# Editing a nanobody against a secretion system sorting domain

An arginine stood out on a strand of the target, offering a charged tip for pairing and a long stem for packing, in a site that also held acidic, aromatic and aliphatic side chains. The target was a secretion system C-terminal sorting domain-containing protein from Winogradskyella psychrotolerans, possibly one domain of it.

Target sequence: MNIYPNPVSDNLFISKPNSEVLDVVLYDIYGNSVLQQKTIGESVDVSILTEGIYFIEISSENGRRIQKIIKA

Starting nanobody: QVQLVESGGGLVQAGGSLRLSCAASRSNFRVIYMGWYRQAPGKQRELVADINLVGKTHYADSVKGRFTIARDNAKNTAYLQMNSLKPEDTAVYYCNATFINPNAFPLWGQGTQVTVSS

The two are predicted to dock like this:
Amino acid sequence: MNIYPNPVSDNLFISKPNSEVLDVVLYDIYGNSVLQQKTIGESVDVSILTEGIYFIEISSENGRRIQKIIKA
Amino acid sequence: QVQLVESGGGLVQAGGSLRLSCAASRSNFRVIYMGWYRQAPGKQRELVADINLVGKTHYADSVKGRFTIARDNAKNTAYLQMNSLKPEDTAVYYCNATFINPNAFPLWGQGTQVTVSS
């Protein structure tokens, strides 16, 4: 599973080997959730977020992952 | 430095209840996951329950409906309410905390013995 681009301007894309439903949460550096969504699609619209560092949590029944994201 | 302070274990008869708590000390990074794993003698450590920063929970099938996990983000503290305890729940319960920064090592508590007598 790949998450790109990083840095990101408008849309984060999630490349994965299957089409499972993902729970997505973006957190700011203080741990506040700034975006929550479920997706089967490949993208998350982050255009409304201010520039800075965020952490994306992606989870499904098969596992979970956290990655640092730089919003440009 | 960050430490986990665990409490709440002990001996209880089957059908009884216990409440575990786990508090993480001050940190520069937010703890994203708090939860418990357990290990019985001769068995592998298994996830019991955990909870993320927005309150999403996961439970092992063996404890669903009997155990409830909650957290107080202001206190960096998680609670595990264990109801309808069975002898099979006897184990050492380890608090675990995972930081939001993926490069930080997770923290483990020292473990709390829970013993359920028949």
């Amino acid at each position: 599973m790949n998450i790109y681009p990083n840095p990101v301007s408008d849309n984060l894309f999630i490349s994965k080997p299957n089409s499972e439903v993902l729970d997505v949460v973006l957190y700011d550096i203080y741990g506040n959730s700034v975006l929550q969504q479920k997706t089967i699609g490949e993208s998350v619209d982050v255009s409304i977020l201010t520039e800075g560092i965020y952490f994306i949590e992606i989870s499904s029944e098969n596992g979970r992952r956290i990655q640092k994201i730089i919003k440009a | 430095q960050v430490q986990l302070v665990e409490s709440g274990g002990g001996l209880v008869q089957a059908g009884g209840s216990l409440r575990l708590s786990c508090a993480a000390s001050r940190s520069n990074f937010r703890v994203i996951y708090m939860g418990w794993y357990r290990q019985a003698p001769g068995k592998q450590r298994e996830l019991v329950a955990d909870i993320n920063l927005v309150g999403k929970t996961h439970y092992a099938d063996s404890v669903k409906g009997r155990f409830t996990i909650a957290r107080d983000n202001a206190k960096n503290t998680a609670y595990l309410q264990m109801n309808s305890l069975k002898p099979e729940d006897t184990a050492v319960y380890y608090c675990n905390a995972t930081f939001i920064n993926p490069n930080a090592f997770p923290l483990w508590g020292q473990g709390t013995q829970v013993t359920v007598s028949s």

All structures and effects came from computational prediction, and none was confirmed by experiment. Numbering runs sequentially along each chain and follows no antibody scheme.

Initially, the binder's CDR1 placed Arg30 against target Gly31, Ile32 against target Tyr27 and Ile66, and Tyr33 against target Arg64 and Ile66. In CDR2, Asp50 and Lys56 formed salt bridges with target Arg64 and Asp23, respectively, and Asn52 hydrogen-bonded to target Glu57. In CDR3, Ile100 rested on target Phe55. Each round was compared with the parent sequence, the best design up to that point.

## Round 1: Y33K, V54H, F99I

Together, Y33K, V54H and F99I appeared to have no effect on predicted binding and were not kept. In CDR1, Lys33 retained target Arg64 but lost Ile66. In CDR2, His54 still met target Gln36 and added packing on Val25 and a hydrogen bond to Ser33. Binder position 99 made no steady contact either way. Gains and losses may have cancelled.

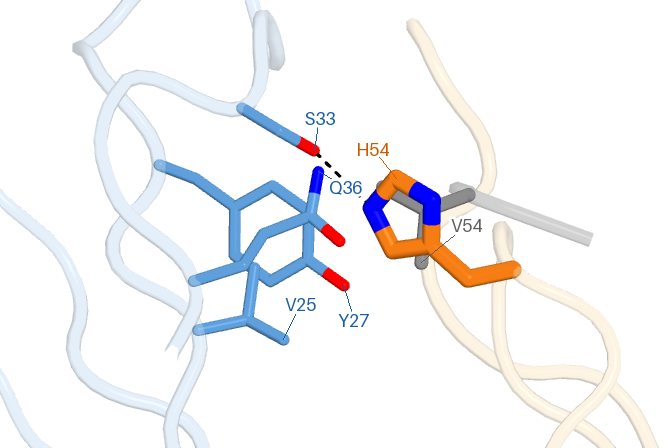
V54H, with the old side chain gray, the new one orange, and target Val25, Tyr27, Ser33 and Gln36 blue. In every panel, a dashed line is a polar contact in that particular model; the discussion ignores those that don't recur across predictions.

## Round 2: I32L, N52H

The I32L and N52H changes seemed to hurt predicted binding and were dropped. The variant could not be placed reliably, so its contacts offered no explanation. A bulkier histidine might have disturbed the hydrogen bond from binder position 52 to target Glu57.

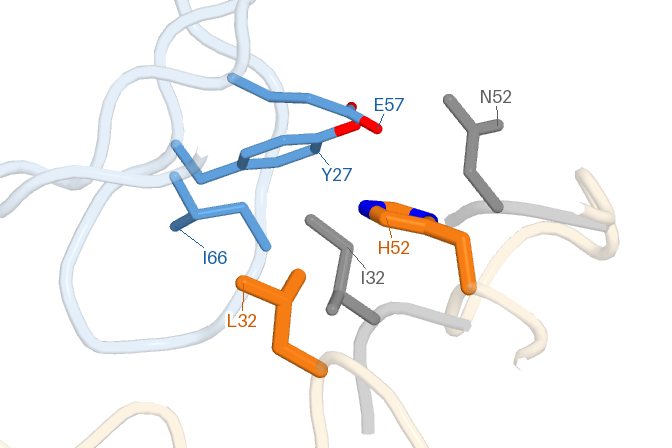
N52H and I32L beside target Tyr27, Glu57 and Ile66.

## Round 3: I32Y, N101L, P102R

In the I32Y, N101L and P102R variant, predicted recognition of the target was poorer, and the parent sequence stood. No dependable binding geometry emerged. Tyrosine may have been too large to sit against target Tyr27 and Ile66, although the CDR3 edits, at positions with little previous contact, could have altered that loop.

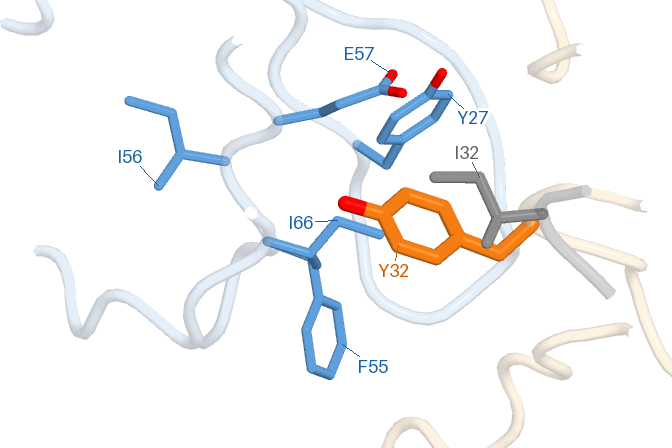
I32Y among target Tyr27, Phe55, Glu57 and Ile66.

## Round 4: N52R, V54Y

N52R with V54Y appeared to impair modelled binding, and neither was retained. Both enlarged CDR2 side chains, which had contacted target Glu57 and Gln36, respectively. Crowding may have outweighed any attraction between arginine and glutamate, but the new complex was too uncertain to show this.

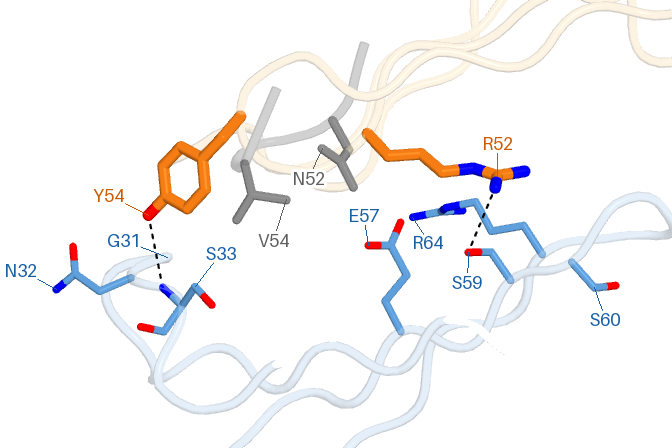
V54Y and N52R near target Ser33, Glu57 and Arg64.

## Round 5: H58I, N101G

The H58I and N101G changes seemed to help predicted binding greatly, and both entered the parent sequence. In CDR2, His58 had only grazed target Arg64, whereas Ile58 packed against both Gly63 and Arg64. A nonpolar side chain plausibly suited the exposed glycine backbone and arginine stem. Binder Gly101 gained faint contact with target Ile29 and Phe55 and may have let CDR3 settle closer. Neither edit was tested alone.

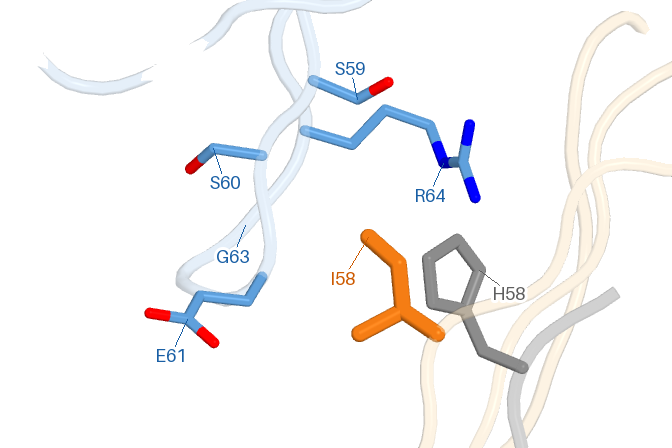
H58I beside target Ser60, Gly63 and Arg64.

## Round 6: L53S, A104M

In the L53S and A104M variant, computed recognition was poorer, and the edits were discarded. The small, polar Ser53 gave up most of leucine's packing on target Tyr27. In CDR3, Met104 reached target Ile66 as well as Phe55, but binder Tyr33 lost target Glu57 and Ile66, and binder Asn103 lost its hydrogen bond to target Lys68. The longer methionine may have displaced its neighbours.

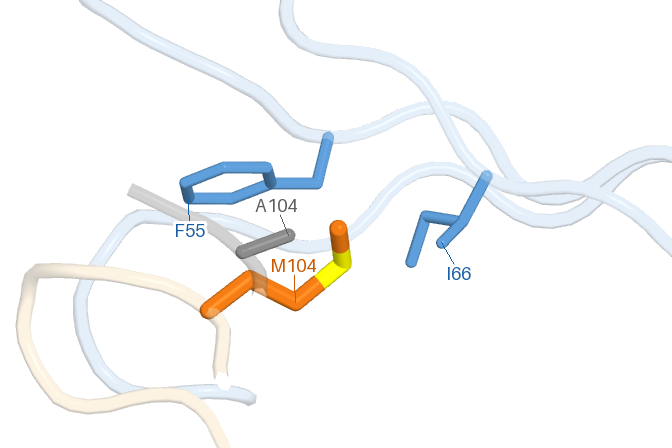
A104M with target Phe55 and Ile66.

## Round 7: N52S, L53I

N52S with L53I appeared to impair predicted binding, leaving the parent sequence unchanged. Binder Ile53 still packed on target Tyr27. Binder Ser52, however, lost asparagine's hydrogen bond to target Glu57 and its packing on Arg64, suggesting that serine was polar enough but too short.

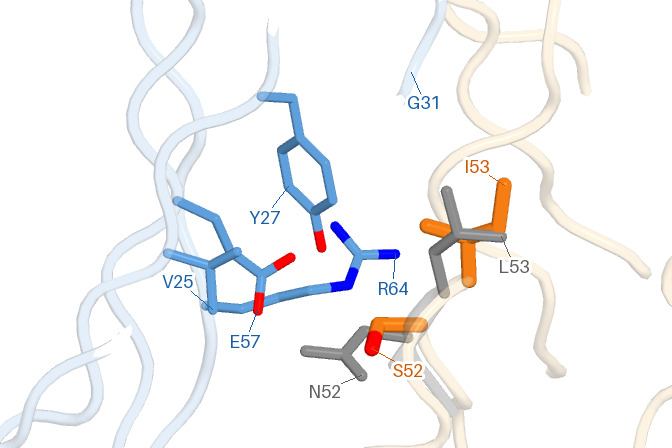
N52S and L53I near target Tyr27, Glu57 and Arg64.

## Round 8: K56N, F99L

The K56N and F99L changes seemed to help modelled binding and were carried forward. Binder Lys56 had paired with target Asp23 but also lay near the like-charged target Lys38. Asn56 gave up that salt bridge, kept a backbone hydrogen bond to target Arg64 and added a second bond to it. Less repulsion and the new bond may explain the gain, although Leu99 in CDR3, still without steady contact, could have acted indirectly.

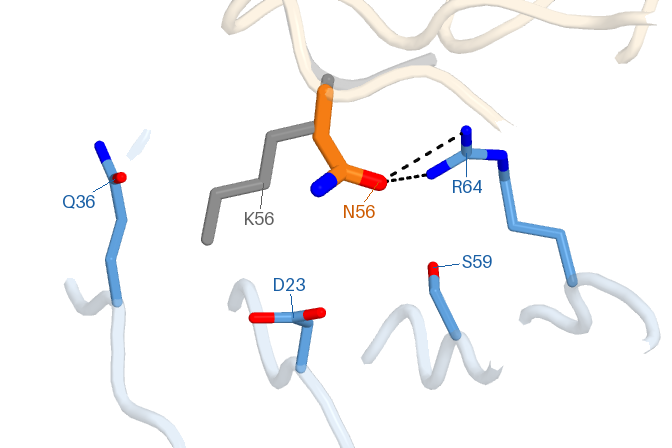
K56N among target Asp23, Gln36, Ser59 and Arg64.

## Round 9: I32L, Y33N, N56T

In the I32L, Y33N and N56T variant, predicted recognition was poorer, and no edit was kept. Binder Leu32 preserved contact with target Tyr27 and Ile66. The smaller Asn33 lost tyrosine's packing on target Glu57, and binder Thr56 held target Arg64 by the backbone bond alone. Either loss could have contributed.

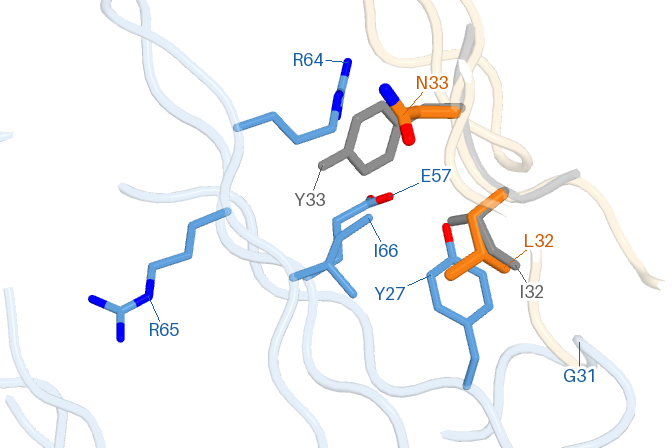
I32L and Y33N beside target Tyr27, Glu57, Arg64 and Ile66.

## Round 10: F29Y, P102L, N103E

Together, F29Y, P102L and N103E appeared to improve predicted binding, and all joined the parent sequence. In CDR3, Glu103 turned a hydrogen bond with target Lys68 into a salt bridge. Binder Leu102 traded a backbone bond to that lysine for light contacts with target Ile29, Ile53, Phe55 and Lys68, while binder position 29 remained without steady contact. The charge pair was a plausible cause but was not isolated.

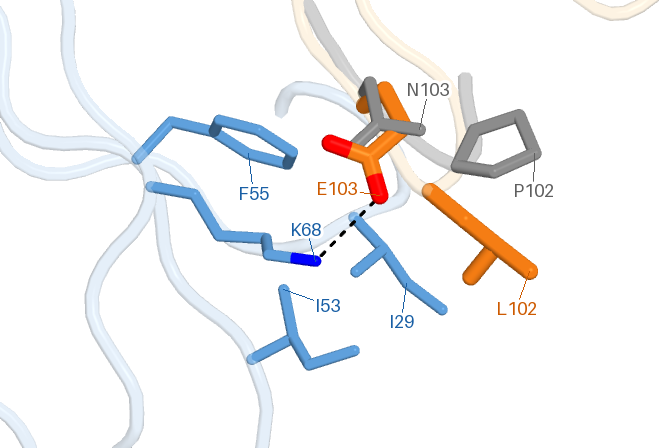
P102L and N103E near target Ile29, Ile53, Phe55 and Lys68.

## Round 11: R30A, P106E

The R30A and P106E changes seemed to hurt computed binding and were rejected. Binder Arg30 had lain against the target loop at Tyr30 and Gly31, which alanine scarcely reached. Binder position 106 had no steady contact before or after. The lost loop packing may have mattered, as may a hydrogen bond lost between binder Asn56 and target Arg64.

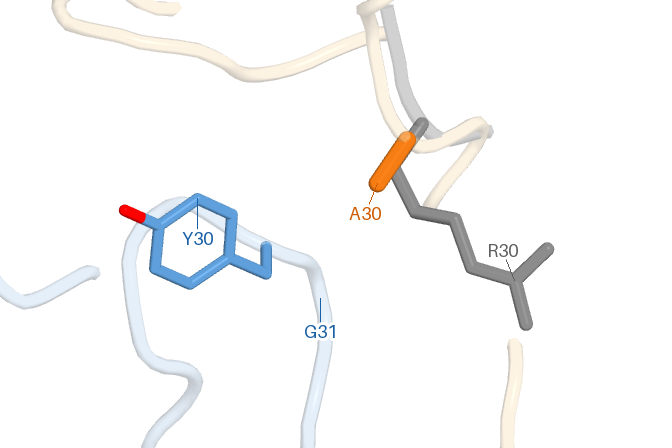
R30A with target Tyr30 and Gly31.

## Round 12: R30A, I100V

In the R30A and I100V variant, predicted recognition was much poorer, and the parent sequence stood. Alanine again lost most of the loop contact, while binder Val100, one carbon smaller than isoleucine, kept target Phe55 but lost Ile29. The larger decline than in round 11 suggested that filling this hydrophobic patch mattered.

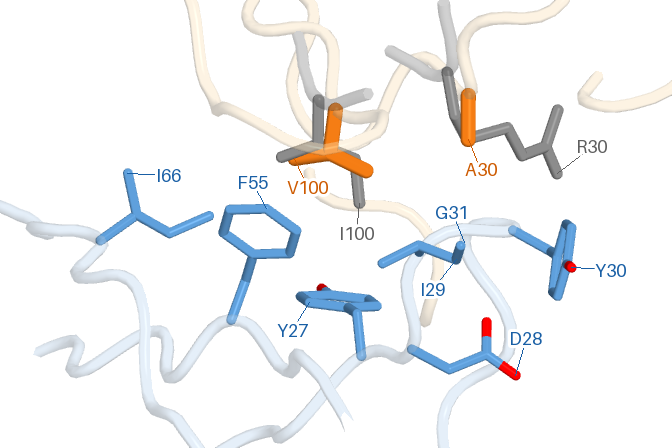
I100V and R30A beside target Ile29, Tyr30, Gly31 and Phe55.

## Round 13: I58H, G101F

I58H with G101F appeared to impair predicted binding severely, and both were dropped. Binder His58 hydrogen-bonded to target Arg64 in place of packing on Gly63 and Arg64, and binder Asn52 and Asn56 each lost a contact with that arginine. In CDR3, Phe101 found no steady partner. This supported the pair adopted in round 5 without separating their contributions.

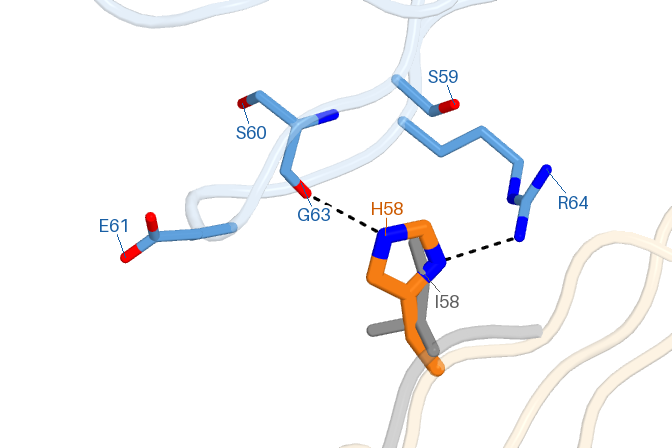
I58H near target Ser60, Gly63 and Arg64.

## Round 14: N56A, I58V

The N56A and I58V changes seemed to hurt modelled binding badly and were not retained. Binder Ala56 kept only the backbone bond to target Arg64, and the shorter Val58 lost target Gly63, merely brushing Ser60 and Arg64. Trimming both side chains probably loosened the hold of CDR2 on the arginine.

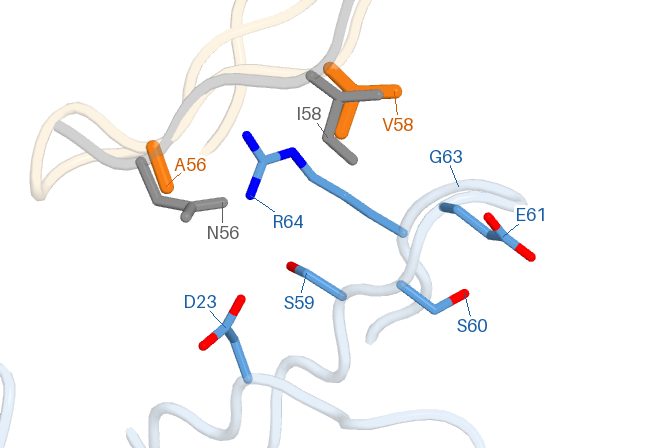
I58V and N56A among target Ser60, Gly63 and Arg64.

## Round 15: N52E, T57L

In the N52E and T57L variant, computed recognition was far poorer, and the edits were discarded. Binder Glu52 gained a salt bridge with target Arg64 but put a negative charge beside target Glu57, formerly its hydrogen-bond partner. Repulsion may have outweighed the new pairing. Binder Leu57 lost threonine's faint contact with target Arg64, and CDR1 also lost packing.

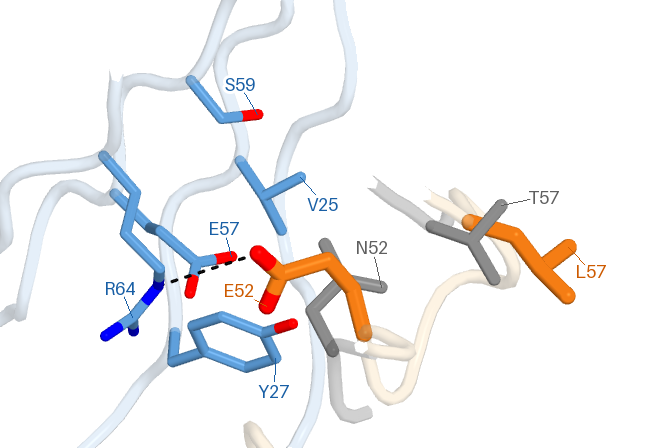
N52E and T57L beside target Tyr27, Glu57 and Arg64.

## Round 16: I32L, N52L

I32L with N52L appeared to impair predicted binding sharply, so the parent sequence remained. Both leucines kept the packing partners of the residues they replaced, but binder Leu52 could not hydrogen-bond to target Glu57. Covering a carboxylate without a polar partner was probably costly, though a contribution from I32L was not excluded.

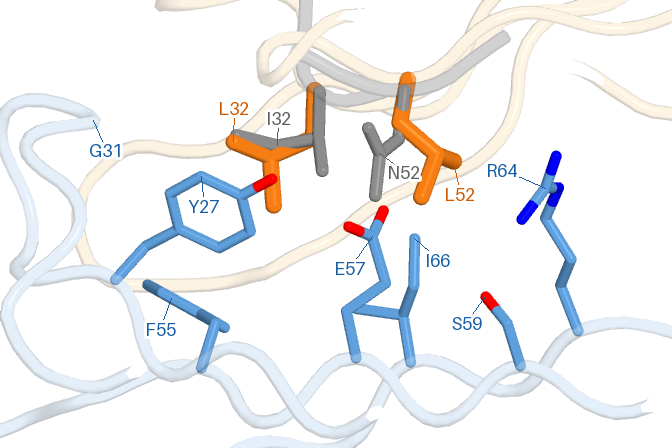
I32L and N52L near target Tyr27, Glu57, Arg64 and Ile66.

## Round 17: Y33L, G101P

The Y33L and G101P changes seemed to hurt predicted binding greatly and were rejected. Binder Tyr33 had spanned target Glu57, Arg64 and Ile66, whereas leucine reached only Arg64. Binder Pro101 lost glycine's light contact with target Ile29 and may have constrained the CDR3 backbone.

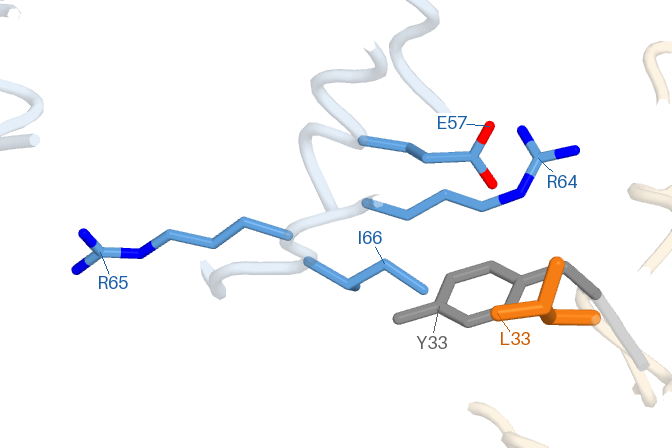
Y33L with target Glu57, Arg64, Arg65 and Ile66.

## Round 18: N56E, I100Y

In the N56E and I100Y variant, modelled recognition was much poorer, and neither edit was kept. Its placement was too uncertain to assign contacts. Glutamate might have been repelled by target Asp23, and tyrosine might have overfilled the space at target Ile29 and Phe55.

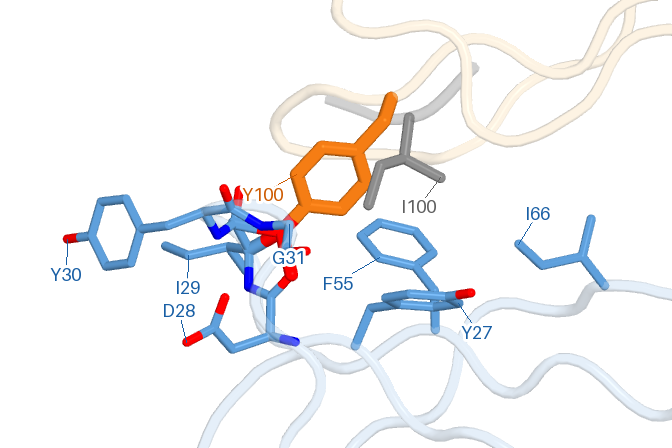
I100Y among target Tyr27, Ile29, Phe55 and Ile66.

## Round 19: R30A, L102I, P106E

Together, R30A, L102I and P106E appeared to impair predicted binding and were dropped. Binder Ile102 restored a backbone hydrogen bond to target Lys68, but Ala30 again only skimmed target Tyr30 and Gly31. Adding L102I thus did not rescue the pair tried in round 11.

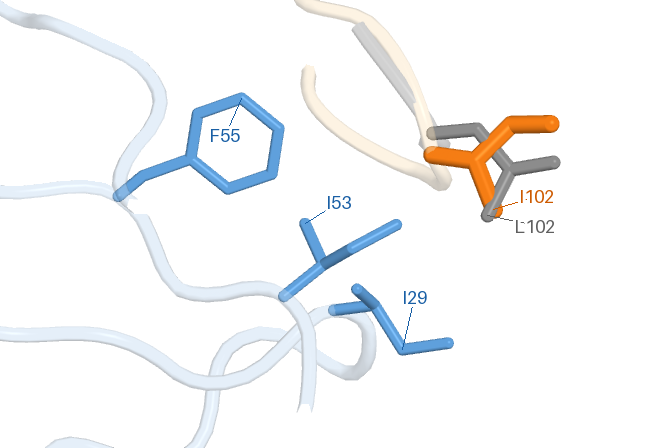
L102I beside target Ile29, Ile53 and Phe55.

## The final design and the target's preferences

The best design came from round 10 and was predicted to bind far better than the start. It carried F29Y, K56N, H58I, F99L, N101G, P102L and N103E.

Final sequence: QVQLVESGGGLVQAGGSLRLSCAASRSNYRVIYMGWYRQAPGKQRELVADINLVGNTIYADSVKGRFTIARDNAKNTAYLQMNSLKPEDTAVYYCNATLIGLEAFPLWGQGTQVTVSS

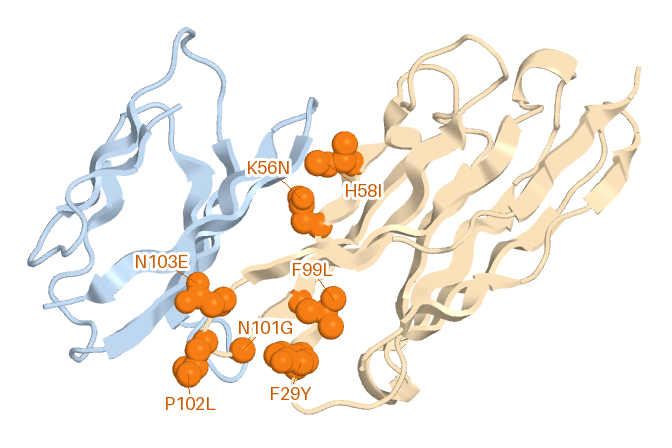
The final complex, with the target pale blue, the binder pale orange and side chains that differ from the start as orange spheres.

Because edits came in groups, preferences at single positions remained inferences. The predictions favored a binder that surrounded target Arg64, with an acid at position 50, a broad aromatic ring at 33, a neutral hydrogen-bonding amide at 56 and isoleucine at 58. Target Glu57 was best served by asparagine at binder position 52, where every variant with a shorter, bulkier, charged or nonpolar residue fared worse.

Across target Tyr27, Ile29, Phe55 and Ile66, the predictions favored aliphatic packing from binder Ile32, Leu53, Ile100 and Ala104, with glycine at 101. They also favored a long side chain at binder position 30 against target Tyr30 and Gly31, and an acid at 103 opposite target Lys68. They disfavored shortening the binder's packing residues at 30, 33, 53, 58 and 100, introducing tyrosine at 32 or 100, and placing a negative charge beside target Glu57.